The target is a lipocalin-like protein from Flavobacteriaceae.

Target sequence: MKILGLNFFLGLTMAMAIQSCDNDDDGKGQENDITGQWHLYQRFDGDGIDPVDNGKTLTFTEENNFIDSFLPDCQGTFSMDNDTITIDMPCKDEPIQYVFSFEEMNLILVELPSTCDEGCYDIYKKK

Starting minibinder sequence: NEEGMSEAELREKIRELIPAIEEILAKYQLPSDQRIRLKVFILLFRHALRQPKIDARDVRREMKKARKFARKVVKENQ

In silico complex, binder last:
């Protein structure tokens, strides 16, 4: 049993380590905290919710830094005002804005201005 | 006829619509896709109210979609 867990222990340890972090966070959604790493896995495009293959990871740090895994050389900063996130990235000519909400343990992001008449949104899960 | 409404009148209609949607979210145990869609409408309307100017054509279109969807949600969850 214990030796069996070396390879499954890494997979189980990832789940257990995530769950161990979750064990001390029975209030993980308590403050709607955006801090952490968020993996894009679904998108609503007006017609239905579709999976996203190899979706990016967004990182929001306690120091107000922002990292997009698809833009690793373009670390930015973020600020929050109510349900609006403003991201200032050195590789972008203008700030990026999202409005956001939490749904259970997931982060819902809507980019502004919307490029989609149906109110498209992205669904991120916490890593 | 919402085509003749001023920006101030549109803002007032948005201010009425947001709590109506919030009441639906509070009253019904909705499937997550319906809950998320209603929340996204609220987010977009709140953002529009914070802007110094409203694109009246876009807002009227979104309010029409939001009302239609809200009626569908209520009907399906009776």
């Amino acid at each position: 049993m214990k030796i069996l867990g070396l390879n499954f222990f890494l997979g189980l340890t990832m789940a257990m380590a995530i769950q161990s972090c979750d064990n001390d966070d029975d209030g993980k959604g308590q403050e709607n905290d955006i801090t952490g790493q968020w993996h894009l896995y679904q998108r609503f495009d007006g017609d239905g919710i579709d999976p996203v293959d190899n979706g990016k990871t967004l990182t929001f740090t306690e120091e107000n830094n922002f990292i997009d895994s698809f833009l690793p050389d373009c670390q930015g900063t973020f600020s929050m005002d109510n349900d609006t996130i403003t991201i200032d990235m050195p590789c972008k000519d203008e700030p990026i804005q999202y409005v956001f909400s939490f749904e259970e343990m997931n982060l819902i992001l809507v980019e502004l201005p919307s490029t989609c008449d149906e109110g498209c949104y992205d669904i991120y899960k916490k890593k | 006829n919402e085509e003749g409404m001023s920006e101030a009148e549109l803002r007032e209609k948005i201010r009425e619509l947001i709590p109506a949607i919030e009441e639906i979210l509070a009253k019904y145990q909705l499937p997550s896709d319906q809950r998320i869609r209603l929340k996204v409408f609220i987010l977009l309307f709140r953002h529009a109210l914070r802007q110094p100017k409203i694109d009246a054509r876009d807002v009227r279109r979104e309010m029409k979609k939001a009302r239609k969807f809200a009626r569908k949600v209520v009907k399906e969850n009776q």

All structures and outcomes here come from computed predictions of the interface, not from measurements.

## Mutant 1

Binder Arg46, on helix 2, only grazes target Asp83. What does changing arginine 46 to tyrosine do?

Prediction: The mutant scores below the starting design, which is the reference. Tyrosine also just brushes Asp83, and binder Lys39 loses its hydrogen bond to the target's Phe102 backbone. Removing a positive charge near an aspartate may be the cost.

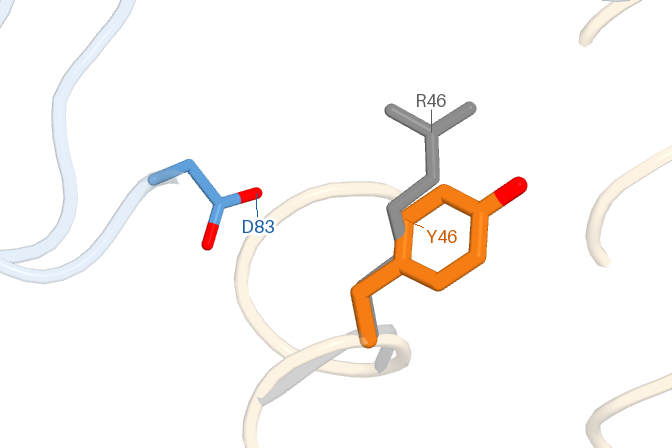
Arginine 46 to tyrosine near target Asp83, with the old binder overlaid on the new pose, the old side chain gray, the new one orange and target residues blue. These views use one predicted model apiece and draw its polar contacts as dashes; the discussion ignores those that don't recur across predictions.

## Mutant 2

Binder Leu43, on helix 2, rests against target Asp83, Val99, Phe100 and Ser101. How does leucine 43 to phenylalanine fare?

Prediction: It scores far below the reference. No reliable binding arrangement emerges, perhaps because the rigid ring cannot fit where leucine does.

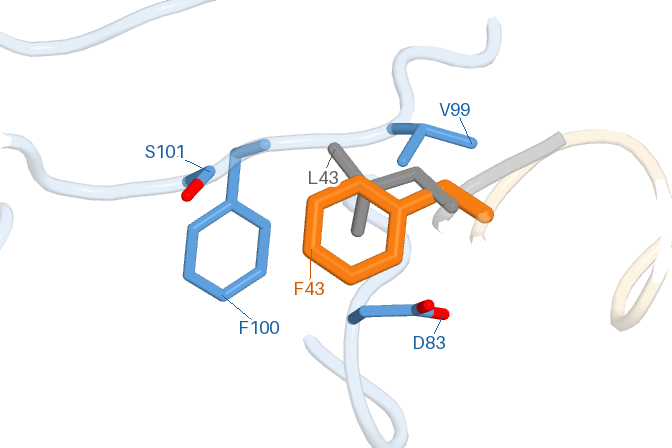
Leucine 43 to phenylalanine, with target Asp83, Val99, Phe100 and Ser101.

## Mutant 3

What about arginine 46 to methionine, at the binder position that skims target Asp83?

Prediction: The score falls below the reference. Methionine finds no lasting partner, and despite small gains elsewhere, binder Lys39 again loses its backbone hydrogen bond. Both replacements are uncharged, suggesting that arginine's charge helps even at a distance.

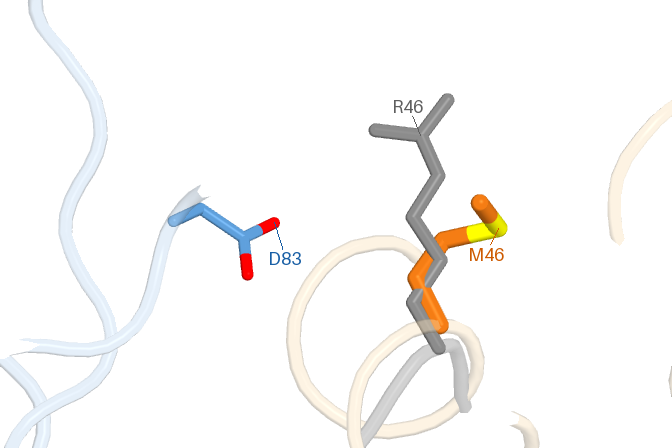
Arginine 46 to methionine, near target Asp83.

## Mutant 4

Binder Arg35, on helix 2, forms salt bridges with target Glu103 and Glu104. What follows from arginine 35 to glutamine?

Prediction: This mutant lands far below the reference. Glutamine makes no stable contact with the target, and the loss of charge pairing with the glutamates is the likely cause.

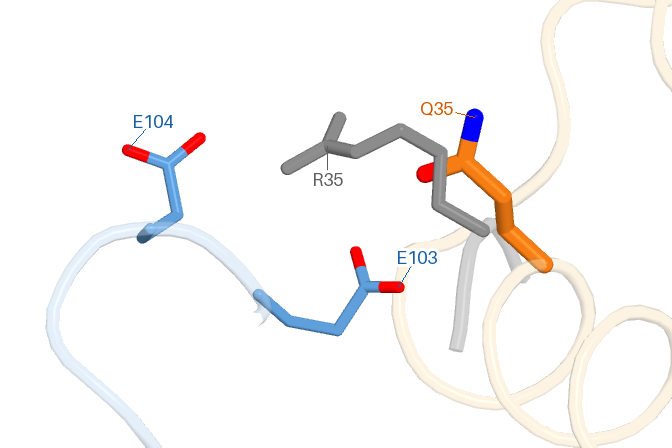
Arginine 35 to glutamine, with target Glu103 and Glu104.

## Mutant 5

Binder Ile36, on helix 2, nestles against target Glu103, Ile108 and Tyr121. How does isoleucine 36 to methionine compare?

Prediction: It scores well below the reference, a large drop. Methionine touches the same residues, but the binder shifts and its Arg35 loses the salt bridge to target Glu104. The longer side chain may push the helix out of place.

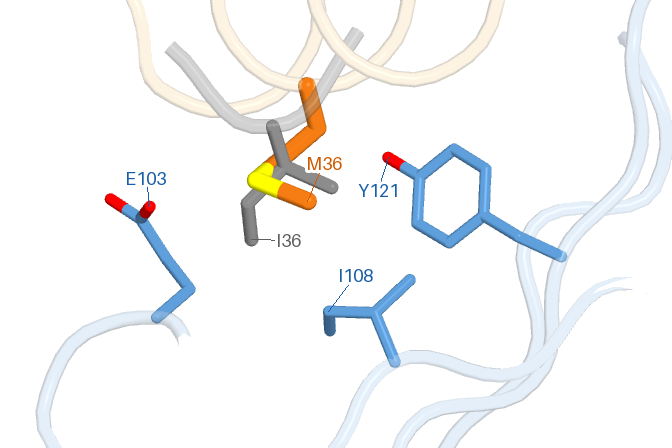
Isoleucine 36 to methionine, with target Glu103, Ile108 and Tyr121.

## Mutant 6

Binder Arg35 pairs with target Glu103 and Glu104. What happens with arginine 35 to histidine?

Prediction: The result is below the reference, though by less than with glutamine. Histidine hydrogen-bonds to Glu103, which probably makes up only part of what the salt bridges provide.

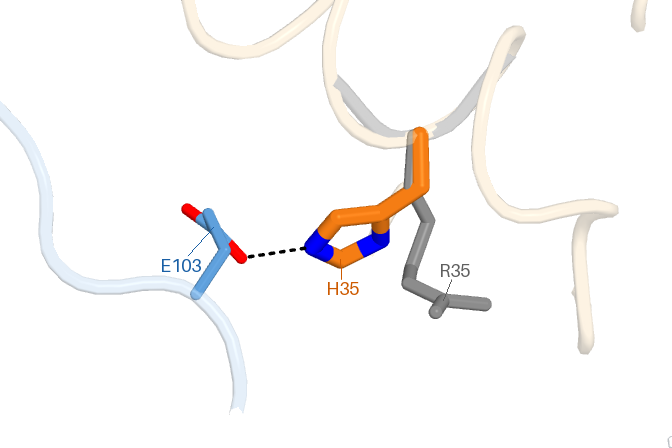
Arginine 35 to histidine beside target Glu103, with the old binder overlaid on the new pose.

## Mutant 7

Binder Ile36 lies against target Glu103, Ile108 and Tyr121. What does isoleucine 36 to threonine do?

Prediction: The mutant scores above the reference and replaces it, so Thr36 is carried forward. Threonine keeps the Ile108 and Tyr121 contacts but leaves Glu103. Binder Arg37 gains a hydrogen bond to the target's Glu118 backbone, and binder Phe41 settles against target Glu118 and Gly119, while binder Lys39 and Lys65 lose their backbone hydrogen bonds. A smaller side chain may let the helix sit more snugly.

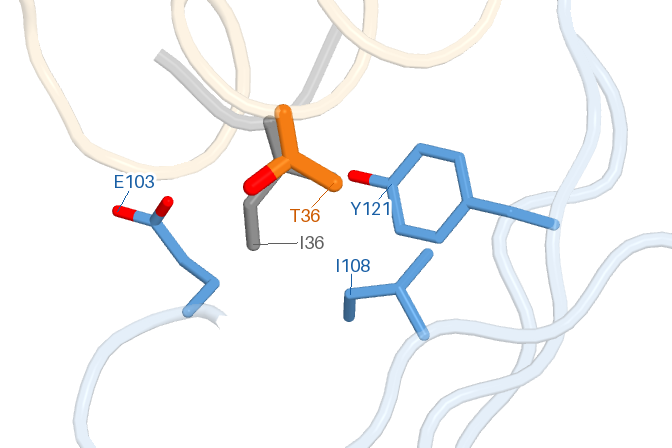
Isoleucine 36 to threonine, with target Glu103, Ile108 and Tyr121.

## Mutant 8

Binder Glu12, on helix 1, has no regular contact with the target. What is the effect of glutamate 12 to glutamine?

Prediction: The score is about level with the reference, which stays. Glutamine is likewise out of contact, so charge here seems to matter little.

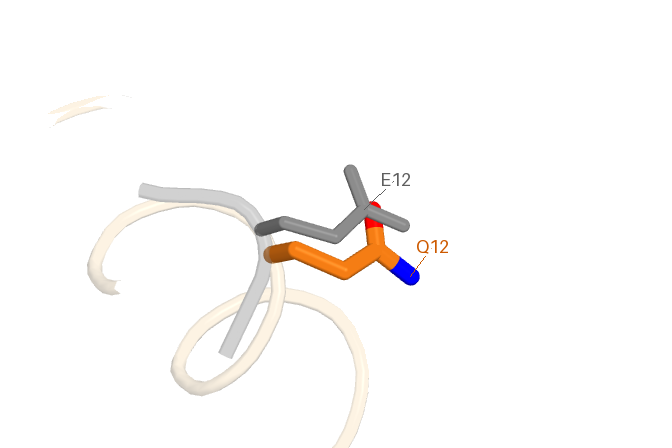
Glutamate 12 to glutamine, with no target residue near enough to draw.

## Mutant 9

Binder Lys65, on helix 3, lies along target Asp117 and Glu118 and forms a salt bridge with the latter. How does lysine 65 to tyrosine fare?

Prediction: It falls far below the reference, and the binder's placement becomes uncertain. The ring's bulk or the missing charge could be responsible; this mutant cannot separate them.

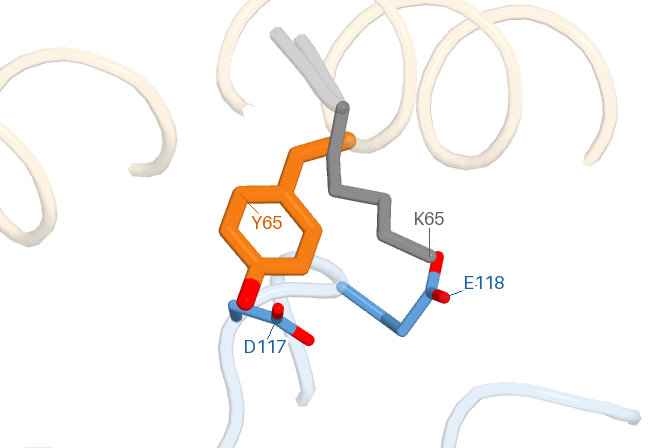
Lysine 65 to tyrosine, overlaid on the earlier design's pose, with target Asp117 and Glu118.

## Mutant 10

Binder Asp33, on helix 2, brushes target Ile49 and Tyr121. What comes of aspartate 33 to glutamate?

Prediction: The mutant roughly ties with the reference and is not kept. The longer glutamate leans on Ile49, a contact that apparently adds little.

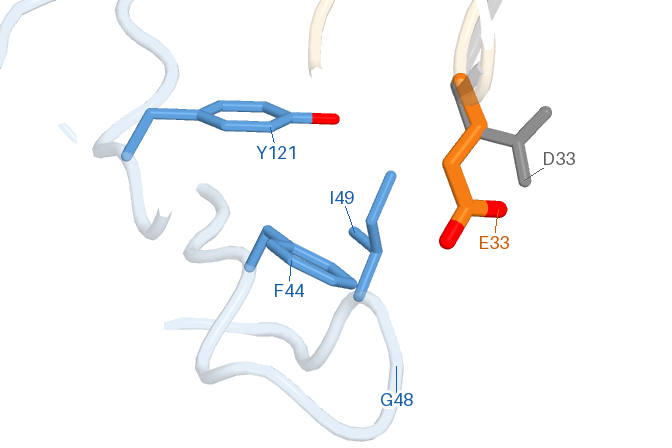
Aspartate 33 to glutamate, with target Phe44, Ile49 and Tyr121.

## Mutant 11

Binder Ser32, on helix 2, makes glancing contact with target Glu103 and Glu104. What does serine 32 to arginine do?

Prediction: It scores far below the reference. Arginine hydrogen-bonds to target Gln42 instead of pairing with the glutamates. Some contacts form elsewhere, but binder Val40 loses target Gly119, and binder Phe41 loses both Glu118 and Gly119. The large side chain may lever the helix away from that loop.

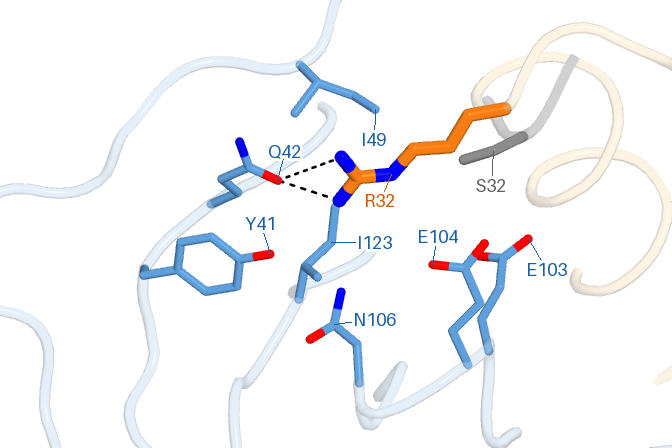
Serine 32 to arginine, with target Gln42, Glu103 and Glu104.

## Mutant 12

Binder Glu62, on helix 3, sits against target Asp117. What happens with glutamate 62 to lysine?

Prediction: The score rises above the reference, and this mutant, carrying Thr36 and Lys62, takes its place. Lysine forms a salt bridge with Asp117, touches target Ser114 and hydrogen-bonds to its backbone. Turning repulsion into attraction probably explains the gain, even though binder Asp58 now lies near the like-charged Asp117.

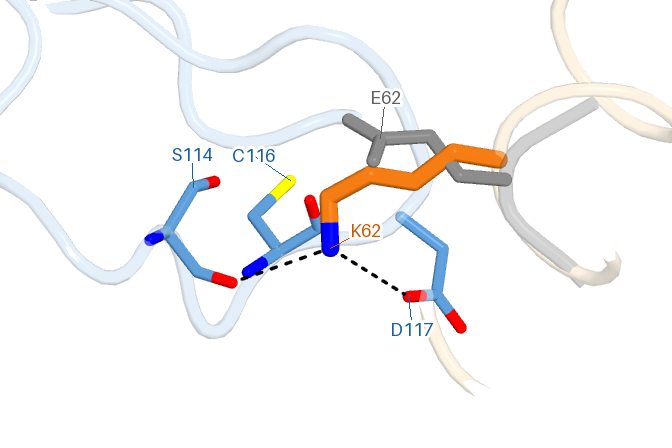
Glutamate 62 to lysine, with target Ser114, Cys116 and Asp117.

## Mutant 13

Binder Arg37, on helix 2, rests on target Phe44 and holds Glu118 through a salt bridge and a backbone hydrogen bond. How does arginine 37 to tyrosine compare?

Prediction: It comes in far below the reference. Tyrosine keeps the Phe44 contact and the hydrogen bond and touches target Gly119, but the salt bridge is gone. Binder Phe41 and Leu44 also lose contacts with the target's Ser114 to Gly119 loop, suggesting that arginine anchors this region.

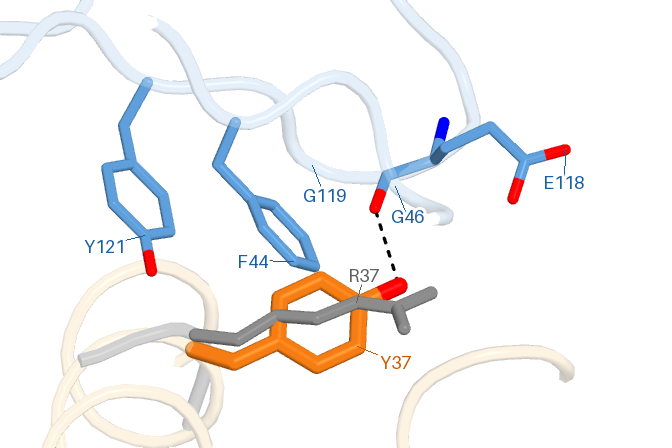
Arginine 37 to tyrosine, with target Phe44, Glu118 and Gly119.

## Mutant 14

Binder Lys39, on helix 2, forms a salt bridge with target Glu103. What follows from lysine 39 to arginine?

Prediction: The score barely moves, and the reference stands. Arginine keeps the salt bridge and adds some packing against Glu103, so either positive residue seems to serve.

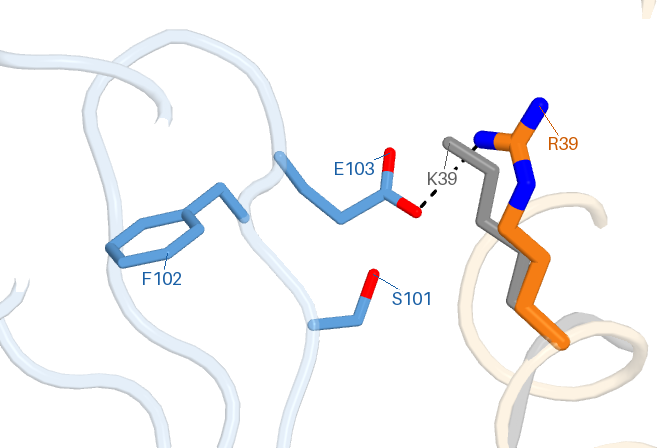
Lysine 39 to arginine, with target Ser101, Phe102 and Glu103.

## Mutant 15

Binder Arg50, on helix 2, touches target Asn82 and hydrogen-bonds to Thr84. What does arginine 50 to lysine do?

Prediction: The two score about the same, so Arg50 remains. Lysine trades those contacts for a salt bridge with target Asp83, apparently an even exchange.

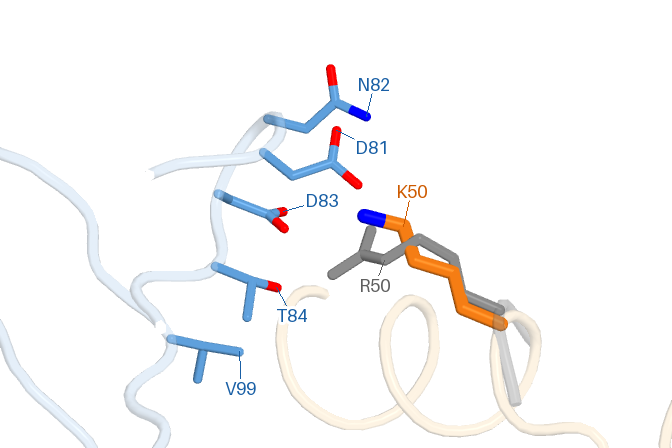
Arginine 50 to lysine, with target Asn82, Asp83 and Thr84.

## Mutant 16

Binder Leu43 fits against target Asp83, Val99, Phe100 and Ser101. How does leucine 43 to lysine fare?

Prediction: It scores on a par with the reference and is not adopted. Lysine covers the same residues and adds a salt bridge to Asp83, while binder His47 loses contact with target Val99. The new charge pair may offset a poorer fit.

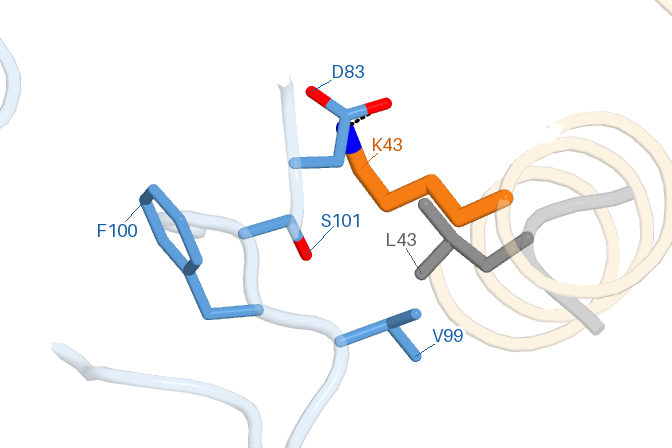
Leucine 43 to lysine, with target Asp83, Val99, Phe100 and Ser101.

## Mutant 17

What about leucine 43 to methionine, where the binder meets target Asp83, Val99, Phe100 and Ser101?

Prediction: This substitution scores below the reference. Methionine keeps those partners, but binder His47 again parts from target Val99. Unlike lysine, methionine has no salt bridge to compensate, which may explain the difference.

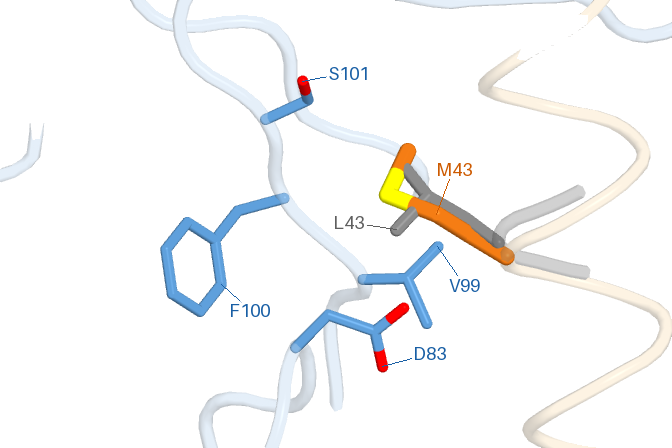
Leucine 43 to methionine, with target Asp83, Val99, Phe100 and Ser101.

## Mutant 18

Binder Lys65 touches target Asp117 and pairs with Glu118. What is the effect of lysine 65 to alanine?

Prediction: The score is essentially unchanged, and the reference stays. Alanine retains only packing against Glu118. The salt bridge thus looks dispensable, pointing to bulk as tyrosine's problem, although tyrosine was tried before Lys62 was present.

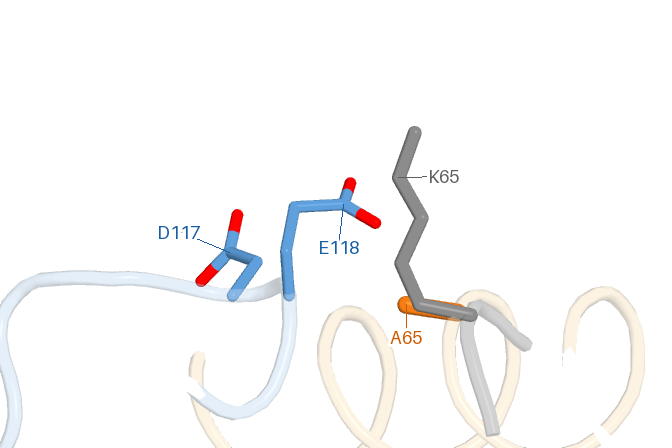
Lysine 65 to alanine, with target Asp117 and Glu118.

## What the target wants

The best design is mutant 12, combining isoleucine 36 to threonine with glutamate 62 to lysine. It scores far above the start, and its interface is predicted with confidence.

Final sequence: NEEGMSEAELREKIRELIPAIEEILAKYQLPSDQRTRLKVFILLFRHALRQPKIDARDVRRKMKKARKFARKVVKENQ

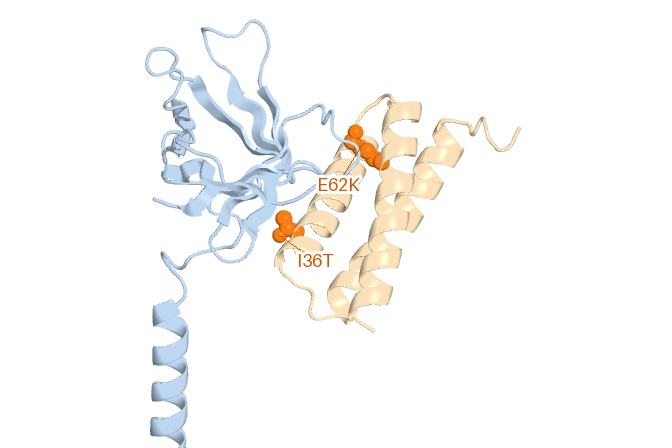
The final complex, with the target pale blue, the binder pale orange and the substituted side chains, Thr36 and Lys62, as orange spheres.

The predictions favor positive binder residues facing the target's acidic patches: Arg35 at Glu103 and Glu104, Arg37 at Glu118, and Lys62 at Asp117. Binder Arg46, which pairs with target Asp83 in the final design, also does better than its uncharged replacements. Lysine and arginine both suit binder positions 39 and 50, while the charge at 65 appears optional.

Among these charges, helix 2 needs modestly sized side chains: threonine at 36 against target Ile108 and Tyr121, and leucine or lysine at 43 against target Val99 to Ser101. Binder Val40, Phe41, Leu44 and His47 supply further packing, though none is tested by substitution.

The predictions argue against removing the arginines at binder positions 35, 37 and 46, placing an acid at 62, or using methionine at 36 or 43. They also disfavor aromatic rings at 43 and 65, and arginine at 32, where added bulk seems to outweigh any benefit of charge.